# Reading substitutions in a nanobody against glucosyl-3-phosphoglycerate phosphatase

The surface this nanobody covers on bacterial glucosyl-3-phosphoglycerate phosphatase is made of helices, their neighbouring loops and a short piece of strand. All structures and binding outcomes here are computational estimates, and none has been measured.

Target sequence: MVSLKQKEFYFIRHGQTDHNCGKIEGEHLDIPLNKKGRSQAIAIEPLVTNLPLLLVWSSPLKRAKETADILLHKLSLERVETVEFSECTVAIWEKMREGERAESIESFLQTVTMGLERVLTEKGPSLIIAHGGIYFAICKILGIPTDGIIDNCVPVRFYFDKKEYLWQIGDCT

Starting nanobody: QVQLVESGGALVQPGGSLRLSCAASGFSLSFVVVRWYRQAPGKEREWVAGMNTFIEQISYEDSVKGRFTISRDDARNTVYLQMNSLKPEDTAVYYCNVAFLGQYWGQGTQVTVSS

This is the structural model for those sequences.
Amino acid sequence: MVSLKQKEFYFIRHGQTDHNCGKIEGEHLDIPLNKKGRSQAIAIEPLVTNLPLLLVWSSPLKRAKETADILLHKLSLERVETVEFSECTVAIWEKMREGERAESIESFLQTVTMGLERVLTEKGPSLIIAHGGIYFAICKILGIPTDGIIDNCVPVRFYFDKKEYLWQIGDCT
Amino acid sequence: QVQLVESGGALVQPGGSLRLSCAASGFSLSFVVVRWYRQAPGKEREWVAGMNTFIEQISYEDSVKGRFTISRDDARNTVYLQMNSLKPEDTAVYYCNVAFLGQYWGQGTQVTVSS
């Protein structure tokens, strides 16, 4: 039985890649940031510096690692490379949005839950740097309504509302 | 299209029992958080119980712990709220809530505990 602690944390979807903007086609599992993606990460570095972070958790994929490299280059924060936050397939993404039951979705969500449990157990607040599919999975796990759309390099705050007894998302401003 | 339908509300004497149902269509309850809320006349809606069906984590509001039990039936795509040892202060409209693409609520089912 998993018990998720009700602690706030932050999330950033990696910067833009050429696949995200349609300049390349096909399934490129480990695509790096493009020029705009690097600029996006640079632009939010001052905001990230002002967050009360103790720990950063990064997907092992290039686009997430490069985003983390840019955001953390002036910071002395511990960084945990977290395979549990690797992006899902297009098929899993589509099935999750349809609300259908599938073993592949269960397996993906179980994996993300393991990563999230570690994040919430450790001292925080933490920052997760990962992907759109991970954002959607976290929202499903926490019971937050979403269409799964999250912009590249726009920080999101996750927190538990004790009055309504539910998780919510908010801006980092 | 997503629908949630609550049923099972009734008039019952103090100390009695009821089982409420929340049946879903248009999506699976297997991988969402299902919540029960209630609203008494003239009062704000309050959270009663919740089930994260994916990790099987269940939580109850303090005043209902030990009296209410949440469970599910995957074959029927339904979540239940078993309410035992009912008290007059449990009188309310009970609502099922699920978050998916948006917030989804059922129409509510009336529970009345009165002698």

Residues are numbered sequentially along each chain, without an antibody scheme. Each step alters the parent, the best design so far.

## Step 1: F31Y

Q: The binder's F31, in CDR1, lies against target R101, E106 and L109, and its backbone hydrogen-bonds to K140. Would F31Y make a stronger or a weaker candidate?

A: Stronger, the prediction suggests, and it becomes the parent. Y31 keeps that packing, adds target I105 and trades the K140 bond for one to the backbone of A102. The hydroxyl probably anchors the ring.

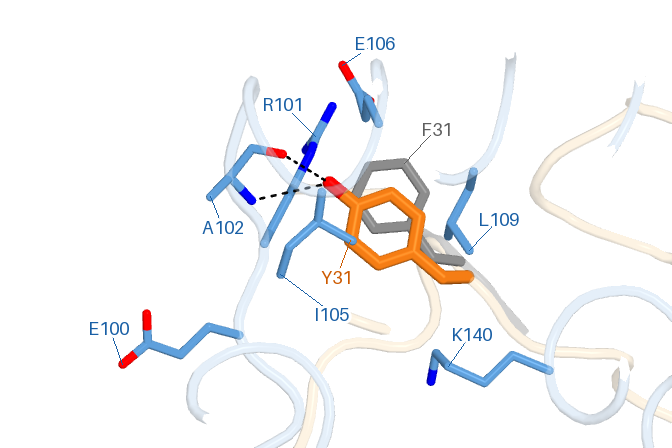
F31Y, old side chain gray and new orange, with target R101, A102, I105 and E106 in blue. In every panel, a dashed line is a polar contact in that particular model; the description keeps to bonds found in a majority of the models.

## Step 2: Y31N and L101V

Q: The binder's Y31 rests among target R101, I105, E106 and L109, while its L101, in CDR3, touches target F136 and D147 and bonds with T146. Do Y31N and L101V weaken or strengthen the association?

A: They are predicted to weaken it. N31 only hydrogen-bonds to the backbone of target E100, and V101 loses target F136. Both smaller side chains give up packing, so either could be responsible.

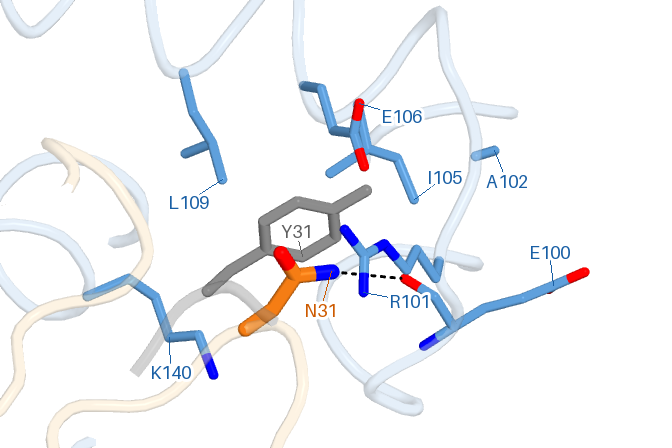
Y31N beside target E100, R101, I105 and L109.

## Step 3: N52E and F54D

Q: In the binder's CDR2, N52 hydrogen-bonds to the backbone of target I141, and F54 covers target E106, L109 and Q110. Gain, loss or no change from N52E with F54D?

A: A large predicted loss, with no reliable placement of the binder. Two acids may be poorly suited to a partly nonpolar patch that already holds a glutamate.

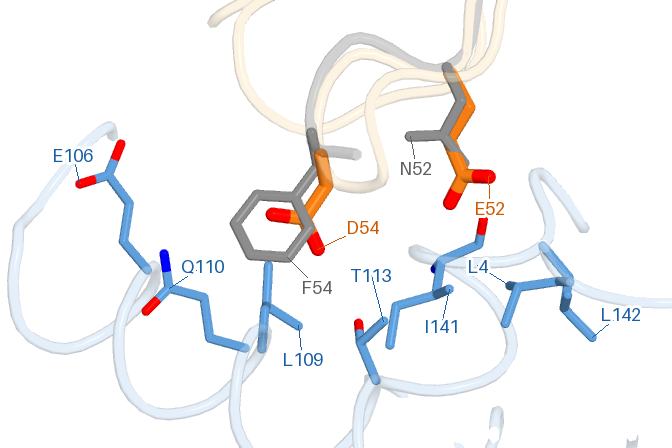
N52E and F54D laid onto the parent's pose, near target E106, L109 and I141.

## Step 4: F100L

Q: The binder's F100, in CDR3, meets target R97, E98 and G99 and shares a backbone hydrogen bond with T146. Might F100L be expected to bind more poorly?

A: Yes, poorer binding is expected. L100 keeps the backbone bond but loses the packing, and binder S28 loses its bond to target G99. Leucine probably lacks the ring's reach.

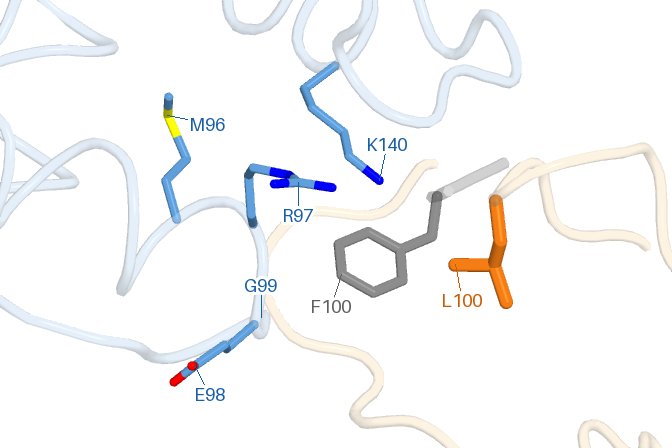
F100L beside target R97, E98 and G99.

## Step 5: Y31E

Q: The binder's Y31 lies against both target R101 and E106, which carry opposite charges. Does Y31E weaken or strengthen the grip?

A: It greatly weakens the predicted grip. E31 still touches target R101 but loses I105, L109 and the A102 bond, and it sits close to E106. Charge repulsion likely compounds the loss of the ring.

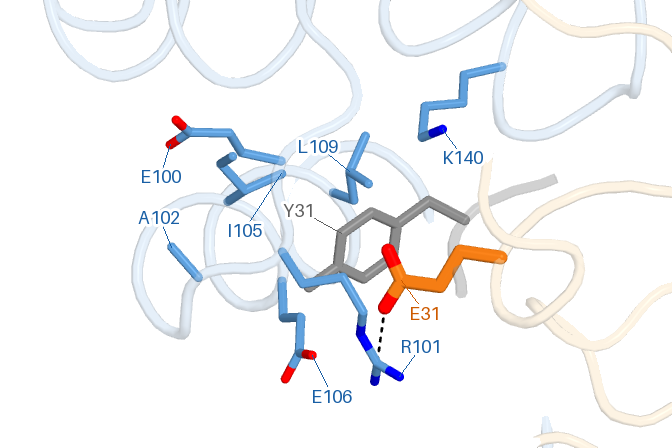
Y31E beside target R101, E106 and K140.

## Step 6: V33I and N52K

Q: The binder's V33, in CDR1, sits against target G143, and its N52 bonds to the backbone of target I141. Do V33I and N52K make it stick better?

A: No, predicted binding is far worse, and no dependable complex emerges. Larger side chains may crowd the target's backbone, though their separate effects are unknown.

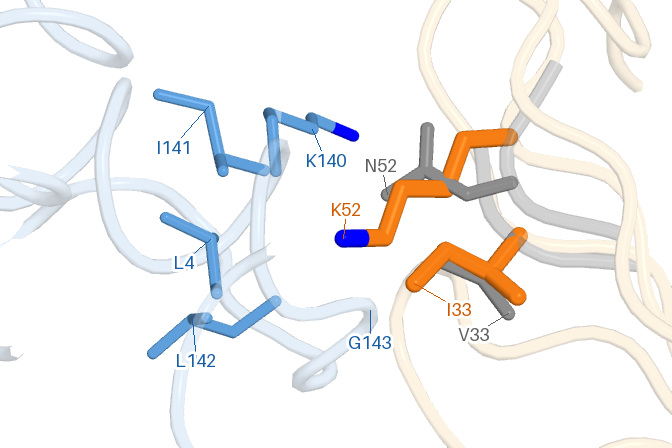
V33I and N52K near target I141, L142 and G143.

## Step 7: L101Y

Q: The binder's L101 contacts target F136 and D147. Would L101Y be a stronger or a weaker candidate?

A: Much weaker, by prediction. The binder's position becomes uncertain, so contacts cannot explain the result. A rigid aromatic ring may simply not fit here.

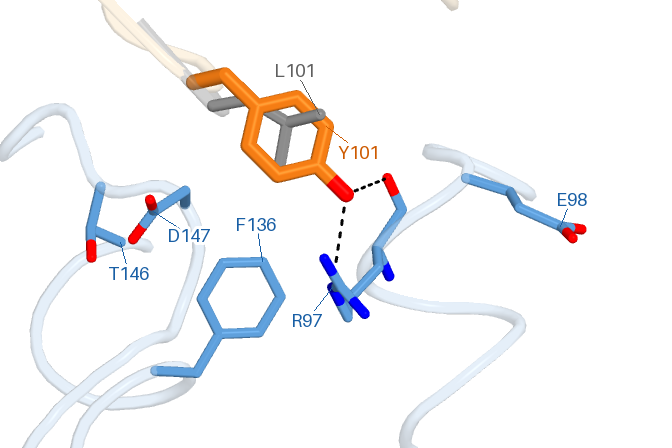
L101Y near target F136, T146 and D147.

## Step 8: L101R

Q: The same binder leucine, beside target F136 and the acidic D147, now becomes arginine. Does L101R weaken or strengthen the association?

A: Neither, as modelled, and the parent stays. The arginine only grazes target R97, E98, P145, T146 and D147. Leucine's packing seems dispensable, and a flexible chain may escape the crowding a ring would meet.

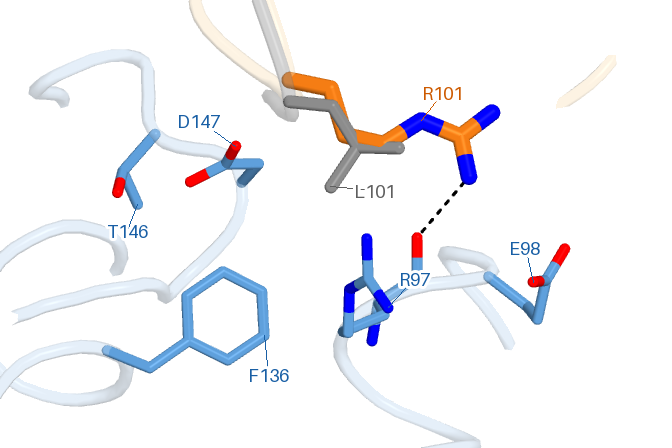
L101R near target R97, E98 and D147.

## Step 9: V33F and L101G

Q: Binder V33 touches target G143, and binder L101 touches target F136 and D147. Gain, loss or no change from V33F with L101G?

A: A large computed loss, without a trustworthy pose. Phenylalanine could crowd the interface and glycine could loosen CDR3, but the pair does not separate these effects.

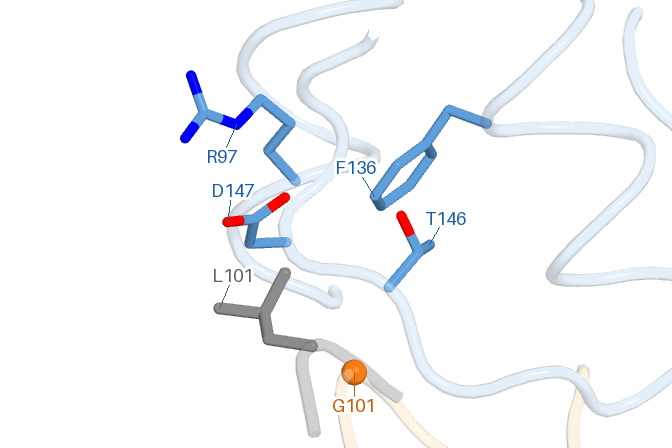
L101G near target F136, T146 and D147.

## Step 10: S28I and A99V

Q: The binder's S28, in CDR1, shares a backbone hydrogen bond with target G99, and its A99, in CDR3, nestles against target I144 and P145. Might S28I with A99V bind more poorly?

A: Yes, far poorer binding is expected, and the binder finds no clear placement. One possibility is that the space around alanine cannot take a branched side chain.

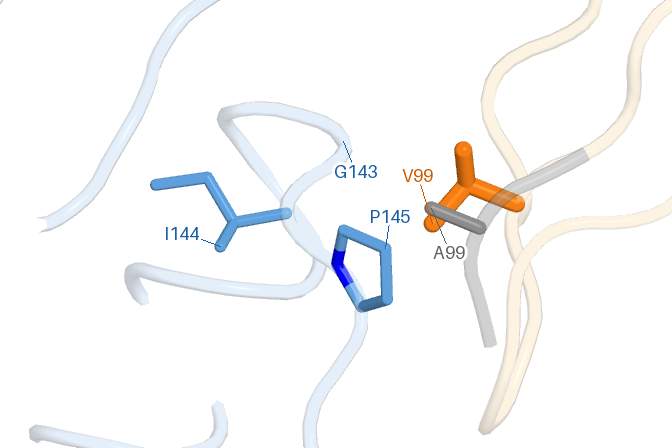
A99V near target G143, I144 and P145.

## Step 11: R35G and S59L

Q: The binder's R35, in CDR1, bonds to the backbone of target G143 and touches L166. Its S59, in CDR2, meets target Y165. Do R35G and S59L weaken or strengthen the grip?

A: They sharply weaken the modelled grip and leave the pose in doubt. Glycine cannot supply arginine's side-chain hydrogen bonding, a plausible cause, though leucine's bulk may also matter.

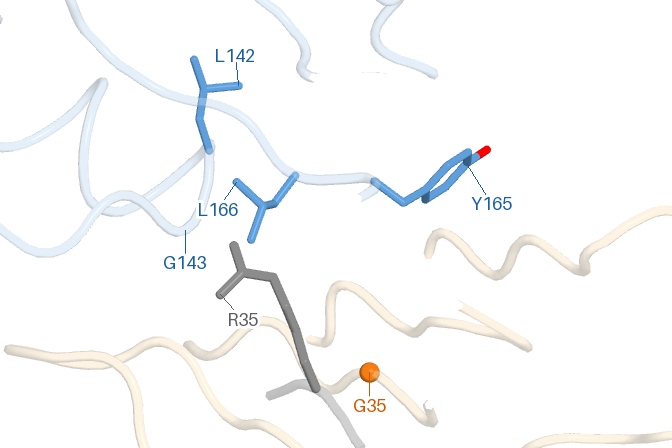
R35G near target G143, Y165 and L166.

## Step 12: L101T and Q103N

Q: In the binder's CDR3, L101 contacts target F136, T146 and D147, and Q103 leans on target P145. Do L101T and Q103N make it stick better?

A: Yes, predicted binding improves, and both join F31Y in the parent. T101 retains only target D147, N103 stays on target P145, and binder S28 gains contact with target R101. The contacts do not clearly explain the gain or assign it to either substitution.

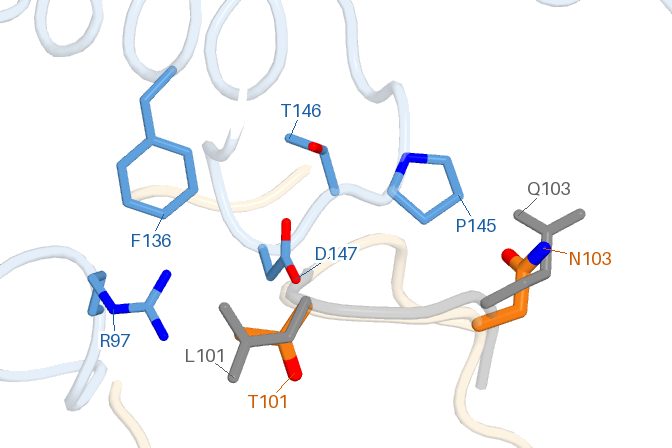
L101T and Q103N beside target P145, T146 and D147.

## Step 13: V33S

Q: The binder's V33 still rests on target G143. Would V33S be a stronger or a weaker candidate?

A: Weaker, the prediction suggests. S33 keeps the contact, but binder A99 and N103 lose theirs with target G143 and P145, respectively. Valine's nonpolar bulk may help seat the neighbouring CDR3.

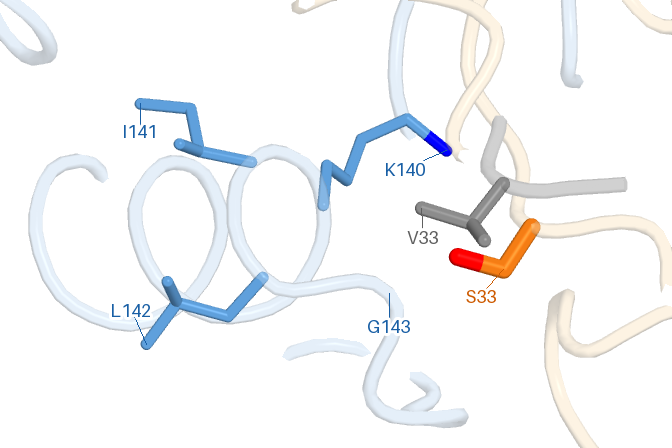
V33S beside target L142 and G143.

## Step 14: F27V

Q: The binder's F27, in CDR1, lies over target G99. Does F27V weaken or strengthen the association?

A: It weakens the computed association. V27 scarcely reaches target G99. Glycine leaves its backbone exposed, and a flat ring probably covers it better than a short, branched chain.

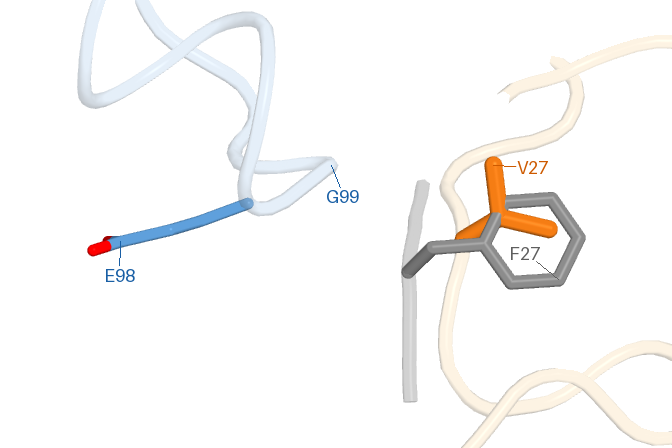
F27V beside target E98 and G99.

## Step 15: N103D

Q: The binder's N103 touches target P145. Gain, loss or no change from N103D?

A: Essentially no predicted change, so the parent keeps asparagine. D103 makes the same contact, suggesting that this position tolerates a negative charge on a similar shape.

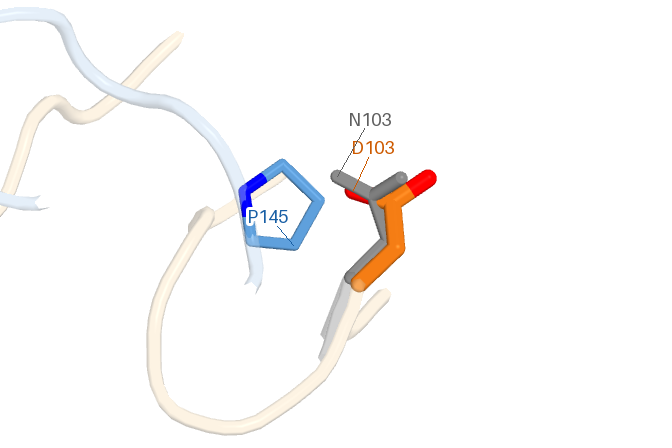
N103D beside target P145.

## Step 16: Y31F and E56D

Q: The binder's Y31 hydrogen-bonds to the backbone of target A102, while its E56, in CDR2, just brushes target M1. Might Y31F with E56D bind more poorly?

A: Yes, poorer binding is expected. F31 keeps the ring packing but swaps the bond to target A102 for a backbone bond to K140, and D56 remains marginal. Taken with step 1, this points to the missing hydroxyl, although E56D may contribute.

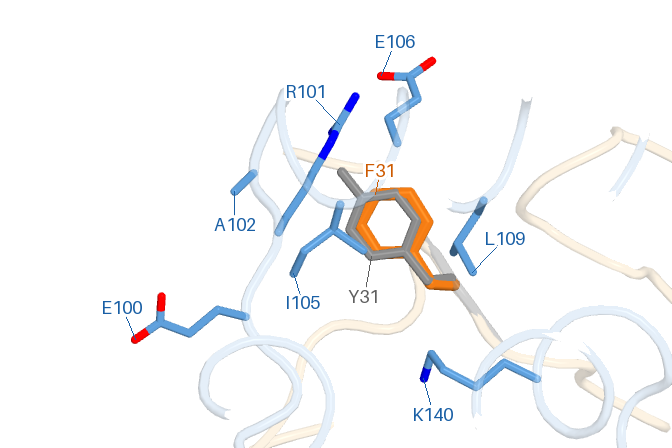
Y31F beside target A102, I105 and K140.

## Step 17: S30Y and V33F

Q: In the binder's CDR1, S30 touches and hydrogen-bonds to target R101, and V33 meets target G143. Do S30Y and V33F weaken or strengthen the grip?

A: They weaken the predicted grip. Y30 adds a hydrogen bond to target E106 and F33 reaches target L142, but binder S28 and F100 both lose target G99. The rings may win local contacts by displacing others.

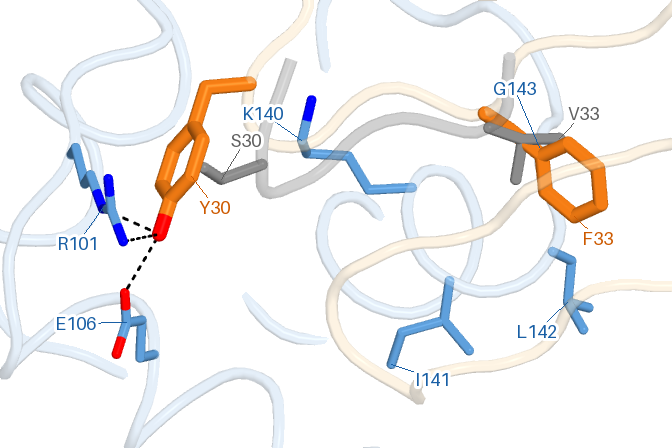
S30Y and V33F near target R101, E106, L142 and G143.

## Step 18: V32E and F54L

Q: In this parent, binder V32, in CDR1, hardly reaches target K140, and binder F54 only skims target Q110 and T113. Do V32E and F54L make it stick better?

A: Yes, predicted binding improves, and both are kept. E32 forms a salt bridge with target K140, L54 settles against target L109 and I141, and binder I55 regains target V2. Charge pairing and a closer nonpolar fit may both help.

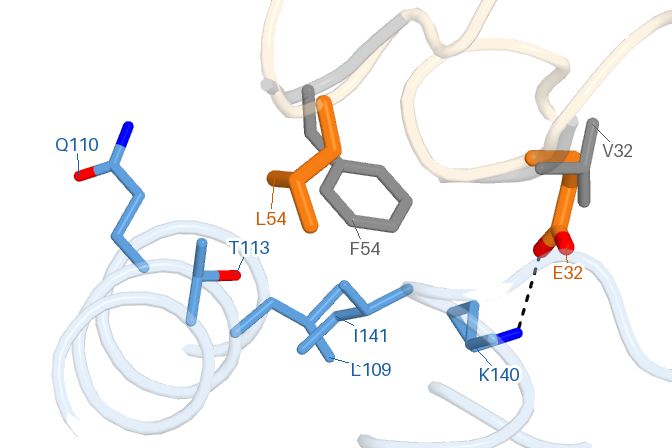
V32E and F54L beside target L109, K140 and I141.

## The resulting design

The best design comes from step 18 and carries F31Y, V32E, F54L, L101T and Q103N. It is predicted to bind far better than the starting nanobody, with a confidently modelled interface.

Final nanobody: QVQLVESGGALVQPGGSLRLSCAASGFSLSYEVVRWYRQAPGKEREWVAGMNTLIEQISYEDSVKGRFTISRDDARNTVYLQMNSLKPEDTAVYYCNVAFTGNYWGQGTQVTVSS

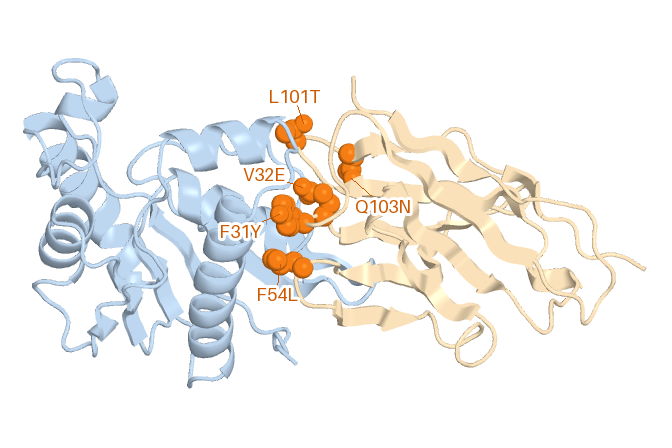
The final complex, target pale blue and binder pale orange, with side chains that differ from the start as orange spheres.

## What this target wants from a binder

In CDR1, the predictions favor tyrosine at binder position 31, with its ring against target R101, I105, E106 and L109 and a hydrogen bond to A102. They also favor a ring at 27, over target G99, and a medium-sized valine at 33, against target G143. An acid at 32, facing target K140, and leucine at CDR2 position 54, against target L109 and I141, are favored as a pair.

In CDR3, phenylalanine is preferred to leucine at 100. Threonine at 101 with asparagine at 103 is favored, and aspartate serves about equally at 103. Binder S28, R35 and N52 hydrogen-bond to the target's backbone and, like the small A99, appear worth keeping, though each is changed only alongside another residue.

The predictions argue against glutamate at binder position 31, paired acids at 52 and 54, tyrosine at 101, and added bulk facing the target loop from G143 to P145.